The starting design is an 84-residue helical minibinder, and its target is the ATP-dependent Clp protease adapter protein ClpS. The modeled complex leaves it without a settled position on the target, so none of its side chains can be assigned a reliable partner. All structures and outcomes here are computed rather than measured, and each verdict on binding is a prediction drawn from a modeled interface.

Target sequence: MHASSQIRLTFNQDHPAEHEDDSSGIAVQESKPALQAPPMYKVVLFNDDYTPMDFVVEVLETFFGMNRELATKIMLTVHTEGRAVCGVYTRDIAETKAMQVNQYARESQHPLLCEIEKDG

Starting design: QERGFYAGLLSREERRREARRLLRRALRFQRFFERYLAEHMGEKAERLAEEGRPYYRAAVFRKIRERYGLPYREIEELWEEVRQ

Modelled complex:
């Protein structure tokens, strides 16, 4: 089973929290805590030649709350681009999600890799 | 890194041969993926397949251009060749 994907335009631009908007990393307004946006982190999945399509879709649905159609499109982005952003969160949340995905993958005997990257 | 990465390392015929290999792999993946859609996406399967075809093609064409430096019209020629 080979995995190669071509539905990336829909996903590389608009599905991860990017259309939410990175410009909101600037202070929101008024109160002191609201003036300092916390640093945000991307949670990123990486392509490999061994993890089945079904499993990647399941991970995206389970840990990132995606419906099946969106999860399938993100899975294709992982295949076609080598990686895809699954969401953007505060550091603690991003770390937890990456850890949970990696643990689930290893328990399921898959080499699927999930890491965080600072957003911005 | 500038694209056409292998253009100075491989002959044009070697680059065309590798491009055909990638195009055949992409064609096999398209068929497998569309079967997956039919099995799992119900009434959305046909729409997702139709939406995906130009993007599958564009993604592999871009990869070939970036890796092997072939112009798009030459990649189109090879694509039609492998589909036969």
């Amino acid at each position: 089973m080979h995995a190669s994907s071509q539905i990336r335009l829909t996903f590389n631009q608009d599905h991860p929290a990017e259309h939410e908007d990175d410009s909101s990393g600037i202070a929101v307004q008024e109160s002191k805590p609201a003036l300092q946006a916390p640093p945000m982190y991307k949670v990123v999945l990486f392509n490999d030649d061994y993890t089945p399509m079904d499993f990647v879709v399941e991970v995206l649905e389970t840990f990132f709350g995606m419906n099946r159609e969106l999860a399938t499109k993100i899975m294709l982005t992982v295949h076609t681009e080598g990686r895809a952003v699954c969401g953007v969160y505060t550091r603690d949340i991003a770390e937890t999600k990456a850890m949970q995905v990696n643990q689930y993958a290893r328990e399921s005997q898959h080499p699927l890799l999930c890491e965080i990257e600072k957003d911005g | 890194q500038e694209r056409g990465f292998y253009a100075g390392l491989l002959s044009r015929e070697e680059r065309r041969r590798e491009a055909r290999r990638l195009l055949r792999r992409a064609l096999r993946f398209q068929r497998f993926f569309e079967r997956y859609l039919a099995e799992h996406m119900g009434e959305k399967a046909e729409r997702l397949a139709e939406e995906g075809r130009p993007y599958y093609r564009a993604a592999v064409f871009r990869k070939i251009r970036e890796r092997y430096g072939l112009p798009y019209r030459e990649i189109e020629e090879l694509w039609e060749e492998v589909r036969q």

Each candidate is made from the best design so far, and substitutions always refer to the binder.

## Candidate 1: F33Y

With F33Y, the predicted interaction is essentially undisturbed. The substitution adds a hydroxyl to an aromatic ring in the binder's helix 2. The binder's placement is uncertain with either ring, so no partner for the hydroxyl can be named. The starting design remains the best design so far.

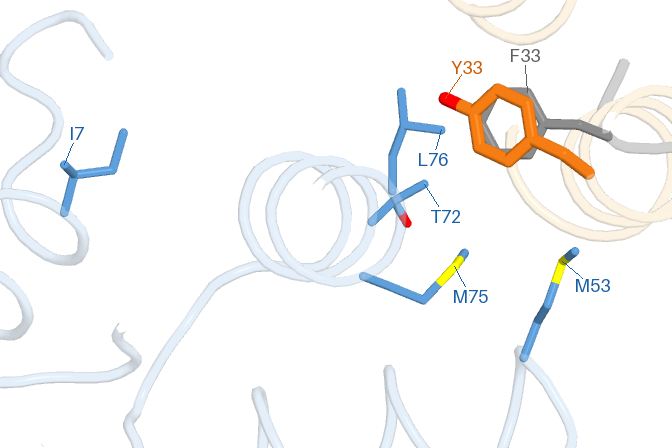
F33Y, with the old side chain in gray, the new one in orange, and target residues Ile7, Met53, Thr72, Met75 and Leu76 in blue. Dashes in these pictures mark polar contacts in a single prediction; some don't hold up in repeat predictions, and the text doesn't count them.

## Candidate 2: F33I+R47E

F33I+R47E: predicted binding deteriorates versus the best design so far. A branched aliphatic side chain replaces the ring in helix 2, and a positive charge in helix 3 turns negative. There are no dependable contacts to show which matters more, and neither is kept.

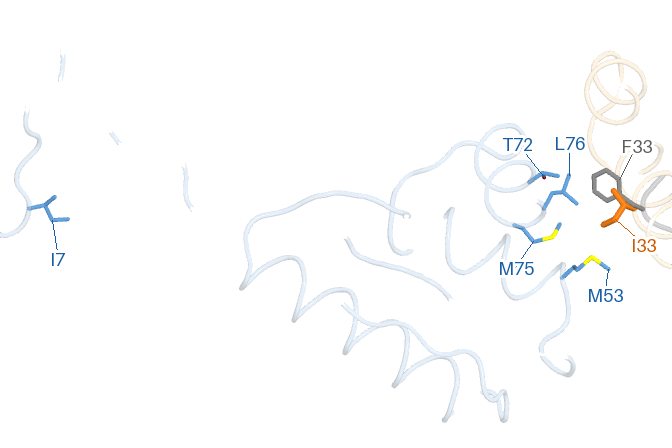
F33I, shown with target residues Ile7, Met53, Thr72, Met75 and Leu76.

## Candidate 3: F29L

For the binder carrying F29L, the modeled association with the target is disfavored relative to the best design so far. Leucine keeps this helix 2 position hydrophobic but lacks the broad, flat ring. Hydrophobicity alone may be insufficient here, although the unsettled pose cannot confirm that. Phe29 stays.

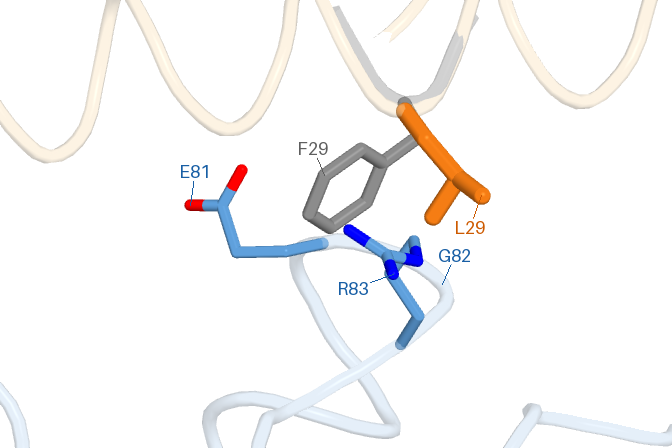
F29L near target Glu81, Gly82 and Arg83, with the old binder laid onto the new pose.

## Candidate 4: F33L+Y55F

Due to F33L+Y55F, the predicted interaction is undermined. Helix 2 loses an aromatic ring, while position 55 in helix 3 keeps its ring and loses a hydrogen-bonding hydroxyl. The docking remains ambiguous and offers no explanation. Both substitutions are dropped.

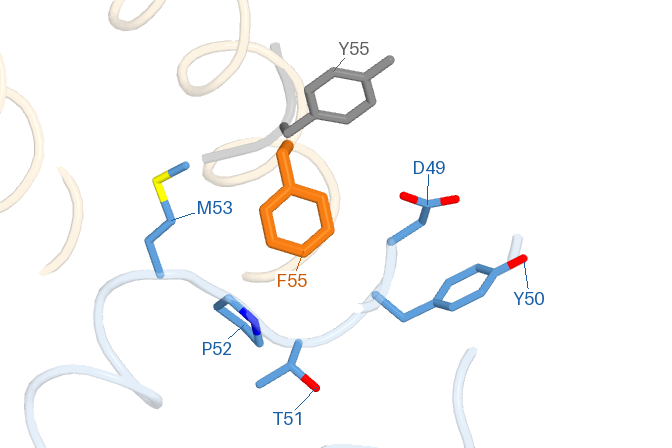
Y55F near target Asp49, Tyr50, Thr51, Pro52 and Met53, with the old binder overlaid on the new pose.

## Candidate 5: L37T

L37T: computed binding weakens versus the best design so far. Threonine is smaller and more polar than leucine, and its branching next to the backbone suits helices less well. A less stable helix 2 is one possible cause, inferred from chemistry alone. Leu37 is retained.

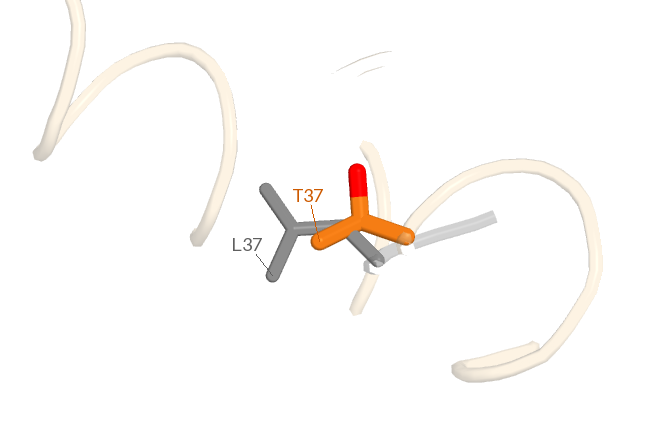
L37T, with the old binder laid onto the new pose and no target residue close enough to draw.

## Candidate 6: R28H+M41N

For the binder carrying R28H+M41N, association is predicted to be less favorable than for the best design so far. Helix 2 trades a long positive side chain and a flexible hydrophobic one for shorter polar residues. Without a trustworthy pose, the loss cannot be traced to any contact, and the pair is set aside.

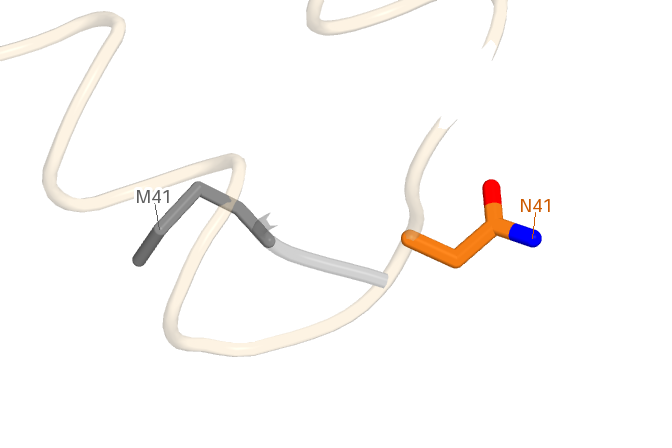
M41N, with the old binder overlaid on the new pose and no target residue within drawing range.

## Candidate 7: A26H

Due to A26H, the modeled interaction is weakened. A bulky polar ring replaces a small, helix-friendly residue in helix 2. Crowding or reduced helix stability could be responsible, but the binder's position is too uncertain to tell. Ala26 stays.

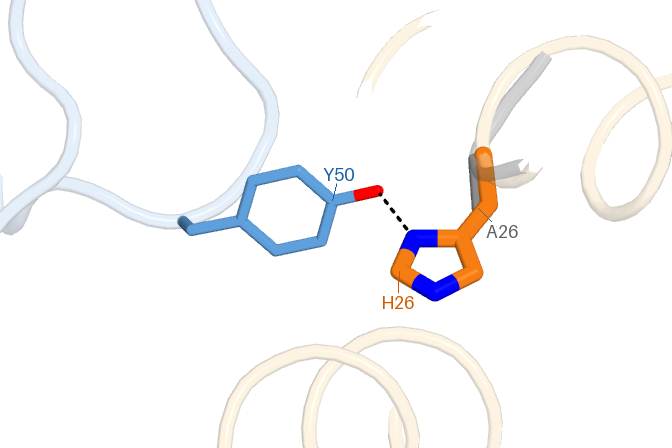
A26H near target Tyr50, with the old binder superposed on the new pose.

## Candidate 8: F29R+R47K

F29R+R47K: predicted binding falls below that of the best design so far. The helix 3 substitution preserves a positive charge, whereas the helix 2 substitution puts a charge in place of a hydrophobic ring. Given F29L, losing the ring is the likelier cause, though no reliable contacts support this and the two are not separated. Neither is kept.

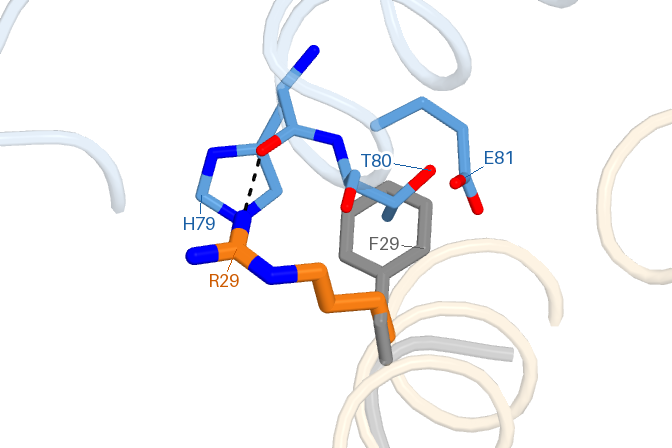
F29R near target His79, Thr80 and Glu81, with the old binder laid onto the new pose.

## Candidate 9: F29A+F33L

For the binder carrying F29A+F33L, the computed association is disfavored relative to the best design so far. These positions lie a turn apart on helix 2, so one face loses both rings. Reduced hydrophobic surface is a plausible reason, although the pose is still unresolved. Both phenylalanines remain.

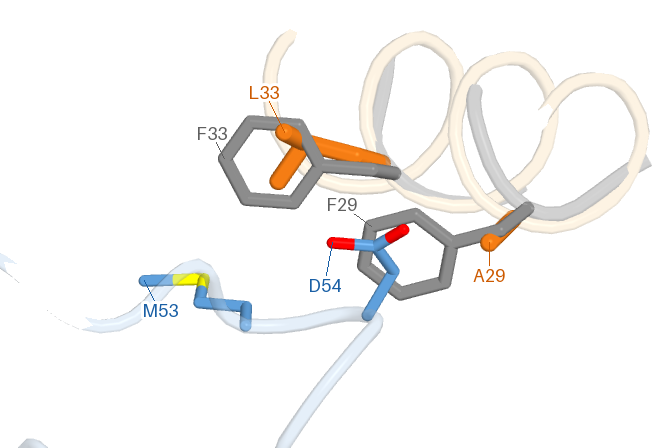
F29A+F33L near target Met53 and Asp54, with the old binder overlaid on the new pose.

## Candidate 10: R28D+Y36F

Due to R28D+Y36F, the predicted interaction suffers. Within helix 2, one substitution reverses a charge and the other removes a hydroxyl. Neither design docks clearly enough to explain the difference, and the pair is discarded.

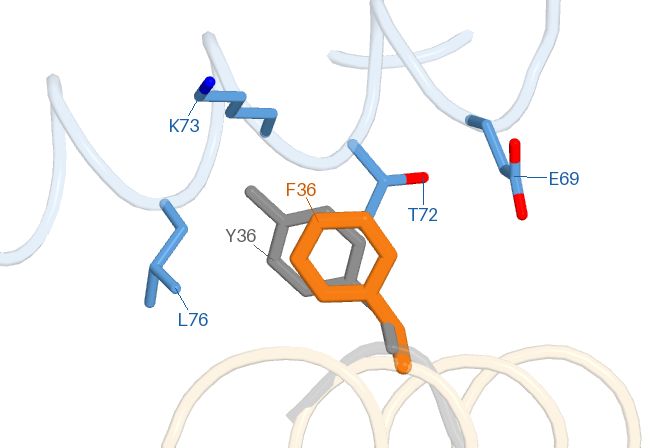
Y36F near target Glu69, Thr72, Lys73 and Leu76, with the old binder superposed on the new pose.

## Candidate 11: Y55I+R62Y

Y55I+R62Y: modeled binding deteriorates versus the best design so far. In helix 3, the side chain at 55 can no longer hydrogen-bond, and the one at 62 loses its positive charge. Their partners cannot be identified before or after, so the cause stays open. Neither substitution carries forward.

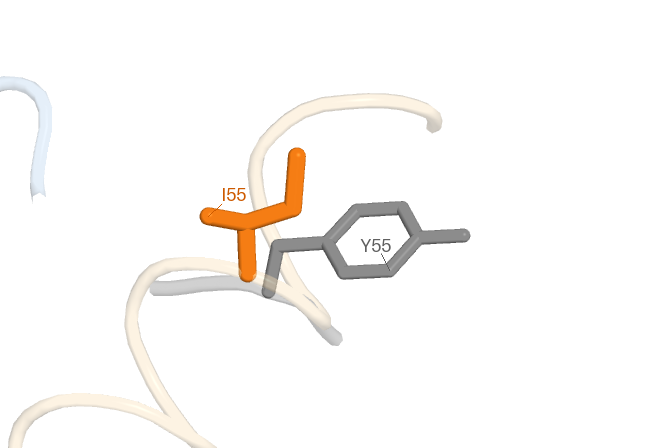
Y55I, with the old binder laid onto the new pose and no target residue near enough to show.

## Candidate 12: F29Q

For the binder carrying F29Q, association is expected to be weaker than for the best design so far. Glutamine puts a polar amide at this helix 2 position, again without a well-defined pose. Together with F29L, the result suggests a preference for the large hydrophobic ring, which is kept.

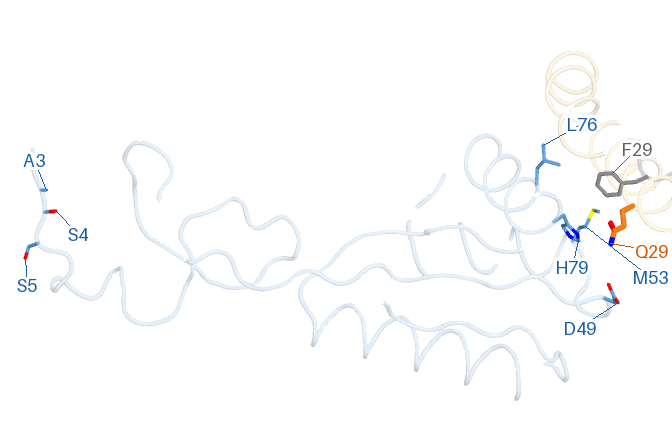
F29Q, shown with target residues including Asp49, Met53, Leu76 and His79.

## Candidate 13: Y36Q+Y55I

Due to Y36Q+Y55I, the computed interaction is undermined. Helices 2 and 3 each give up a tyrosine, for a polar and an aliphatic residue respectively. The uncertain placement gives no basis for dividing the effect between them, and both are dropped.

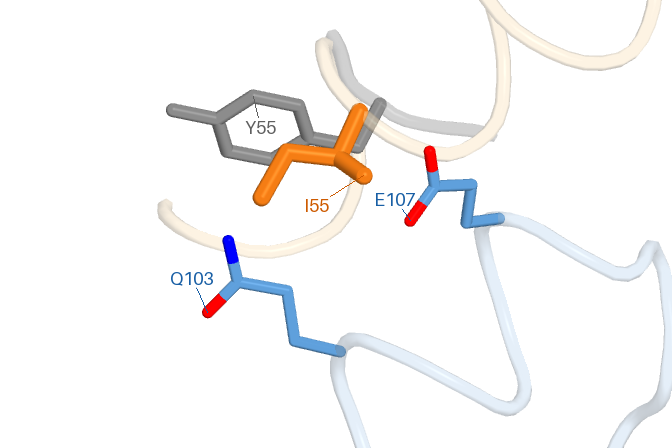
Y55I near target Gln103 and Glu107, with the old binder overlaid on the new pose.

## Candidate 14: F33T+Y55I

F33T+Y55I: predicted binding declines versus the best design so far. Smaller, branched side chains replace rings in helices 2 and 3, and no dependable interface emerges. Every candidate containing Y55I has fared worse, but always with another substitution, so its own effect is unknown. The pair is not kept.

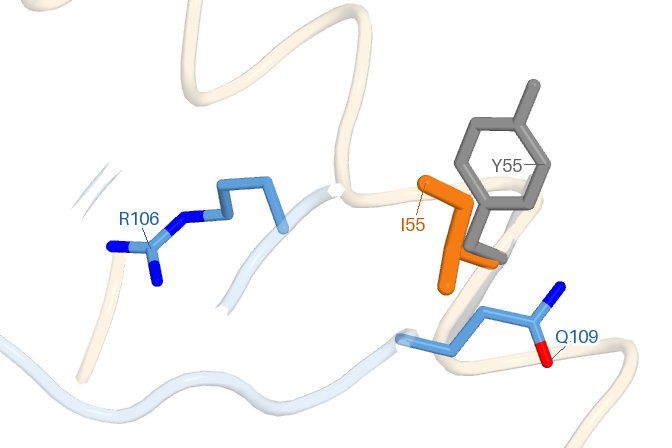
Y55I near target Arg106 and Gln109, with the old binder superposed on the new pose.

## Candidate 15: Y56W

For the binder carrying Y56W, the modeled association is disfavored relative to the best design so far. Tryptophan enlarges an already bulky side chain in helix 3. Room may be limited here, though there are no firm contacts to show it. The starting design still stands.

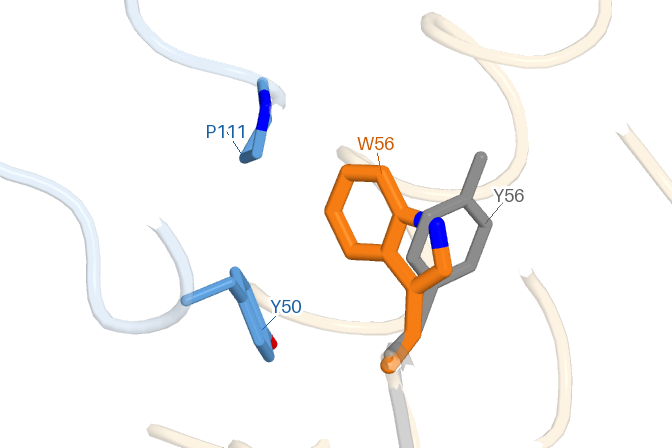
Y56W near target Tyr50 and Pro111, with the old binder laid onto the new pose.

## Candidate 16: R25K+Y56I

Due to R25K+Y56I, the predicted interaction is greatly reinforced. Where Arg25 and Tyr56 had no assignable partners, the binder now takes up a defined position. Its Lys25, in helix 2, forms a salt bridge with Asp49 in a target loop, and its Ile56, in helix 3, rests against Leu76 on a target helix.

Lysine complements the acidic aspartate, and isoleucine gives the leucine a compact hydrophobic neighbor. Since R25K preserves charge and Y56W fared worse, relief of bulk at 56 is an attractive explanation, but neither substitution is tested alone. Both carry forward in the new best design so far.

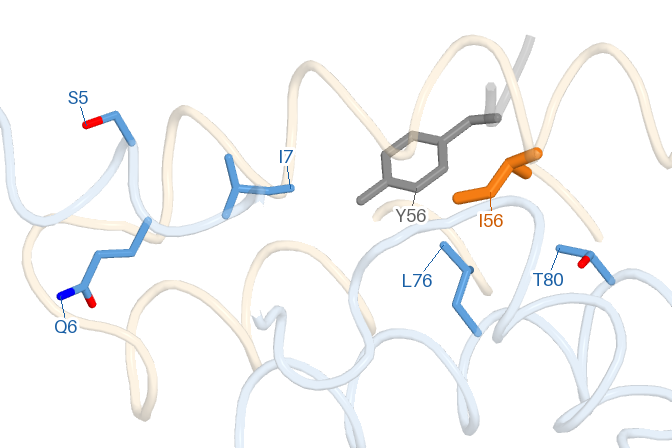
Y56I, shown with target residues Ser5, Gln6, Ile7, Leu76 and Thr80.

## Candidate 17: F32K

F32K: predicted binding improves sharply over the best design so far. The old phenylalanine in helix 2 only grazes target Met53, and the lysine does the same, so the contacts do not explain the gain. A flexible, charged side chain may suit the rim of the interface better than a ring with little to bury against. Lys32 is carried forward alongside Lys25 and Ile56.

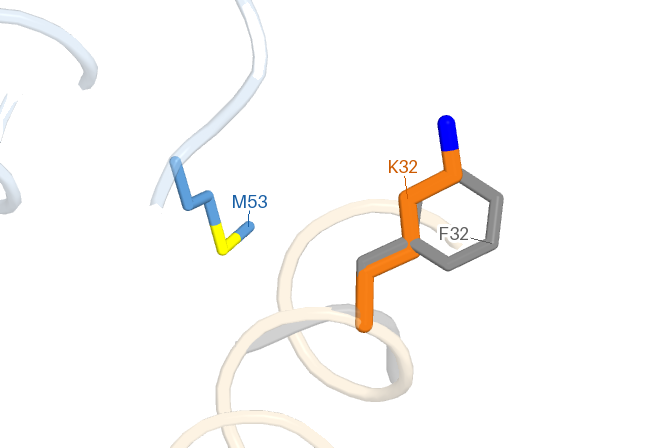
F32K, shown with target Met53.

## Candidate 18: H40W+R62W

For the binder carrying H40W+R62W, the computed association is disfavored relative to the best design so far. In helix 2, His40 only brushes target Arg68, while Trp40 makes a backbone hydrogen bond to it. Binder Tyr36 also gains a hydrogen bond to target Thr72. In helix 3, however, the salt bridge from Arg62 to target Glu81 disappears, and Trp62 finds no lasting partner.

The lost charge pair probably outweighs the new hydrogen bonds. That fits the earlier result with R62Y, although neither candidate isolates position 62. His40 and Arg62 are retained.

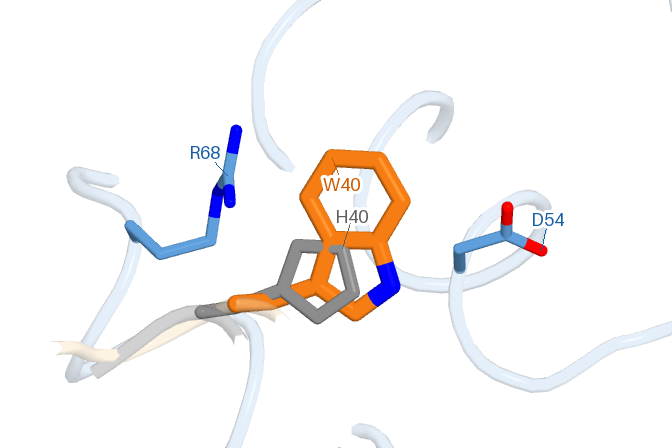
H40W, shown with target Asp54 and Arg68.

## Candidate 19: Y55Q+I56V

Due to Y55Q+I56V, the predicted interaction is reinforced. In helix 3, Tyr55 lies against target Leu76 and Thr80 and hydrogen-bonds to Thr80 and Glu81. Gln55 keeps that packing and the bond to Thr80, but exchanges Glu81 for target Thr77. Its amide can both donate and accept hydrogen bonds, which suits threonine hydroxyls.

Val56 is shorter than isoleucine and gives up close packing on target Leu76, only skimming that residue and Thr80. Elsewhere, binder Lys32 settles against target Met53 and binder Leu48 against target Lys73. The smaller side chains may let both helices seat more closely, though neither substitution can take the credit alone. Both are kept.

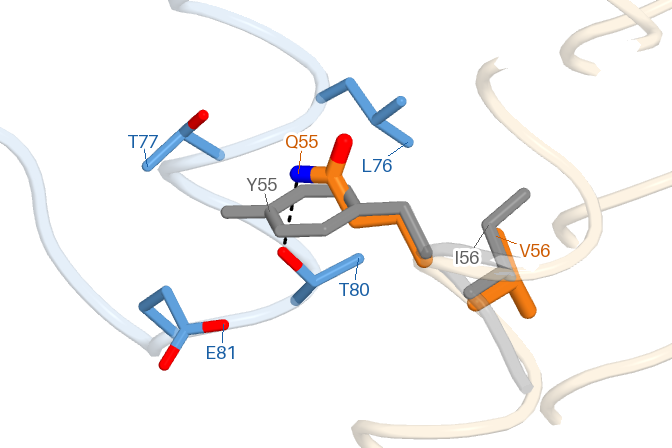
Y55Q+I56V, shown with target residues Leu76, Thr77, Thr80 and Glu81.

## The overall best design

Candidate 19 is the overall best, carrying R25K+F32K+Y55Q+Y56V relative to the start. It is predicted to bind far better than the starting design, and its interface is modeled with confidence.

Final sequence: QERGFYAGLLSREERRREARRLLRKALRFQRKFERYLAEHMGEKAERLAEEGRPQVRAAVFRKIRERYGLPYREIEELWEEVRQ

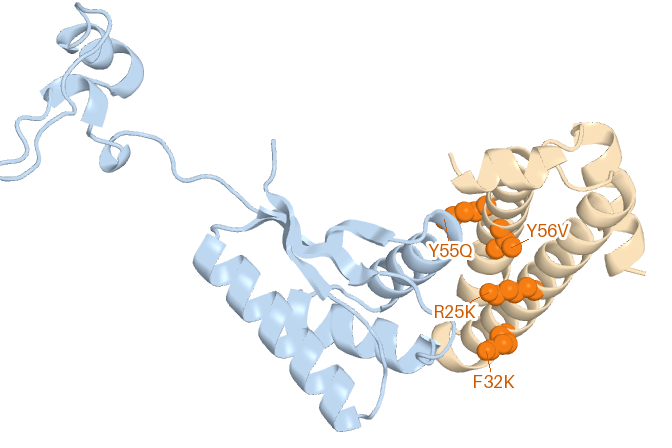
The whole final complex, with the target in pale blue, the binder in pale orange and the side chains that differ from the start as orange spheres.

## What ClpS wants from a binder

The predictions favor an aromatic face on binder helix 2, laid over the target's hydrophobic patch around Met53 and Leu76. Binder Phe29 covers target Met53, Leu76 and His79; Phe33 meets target Met53, Thr72, Met75 and Leu76; and Tyr36 lies against target Met53 and Asp54. Beside this face, position 32 does much better as lysine than as phenylalanine. Further along, binder Met41 leans on target Arg68 and Glu69, and binder Leu48 on target Glu69 and Lys73.

On helix 3, the predictions favor modest side chains near target Leu76, Thr77 and Thr80: a hydrogen-bonding glutamine at 55 together with valine at 56, and alanine at 59 against Thr80. Salt bridges surround the packing, joining binder Lys25 to target Asp49, binder Lys44 and Arg47 to target Glu69, and binder Arg62 to target Glu81. Positive side chains suit these positions, although Arg47 also sits close to the like charge of target Lys73.

The clearest things to avoid, from single substitutions in the starting design, are leucine or glutamine at 29, histidine at 26, threonine at 37 and tryptophan at 56. Paired substitutions also argue, less firmly, against isoleucine at 55, removing the charge at 62, and losing the ring at 33, where tyrosine is predicted to do about as well as phenylalanine.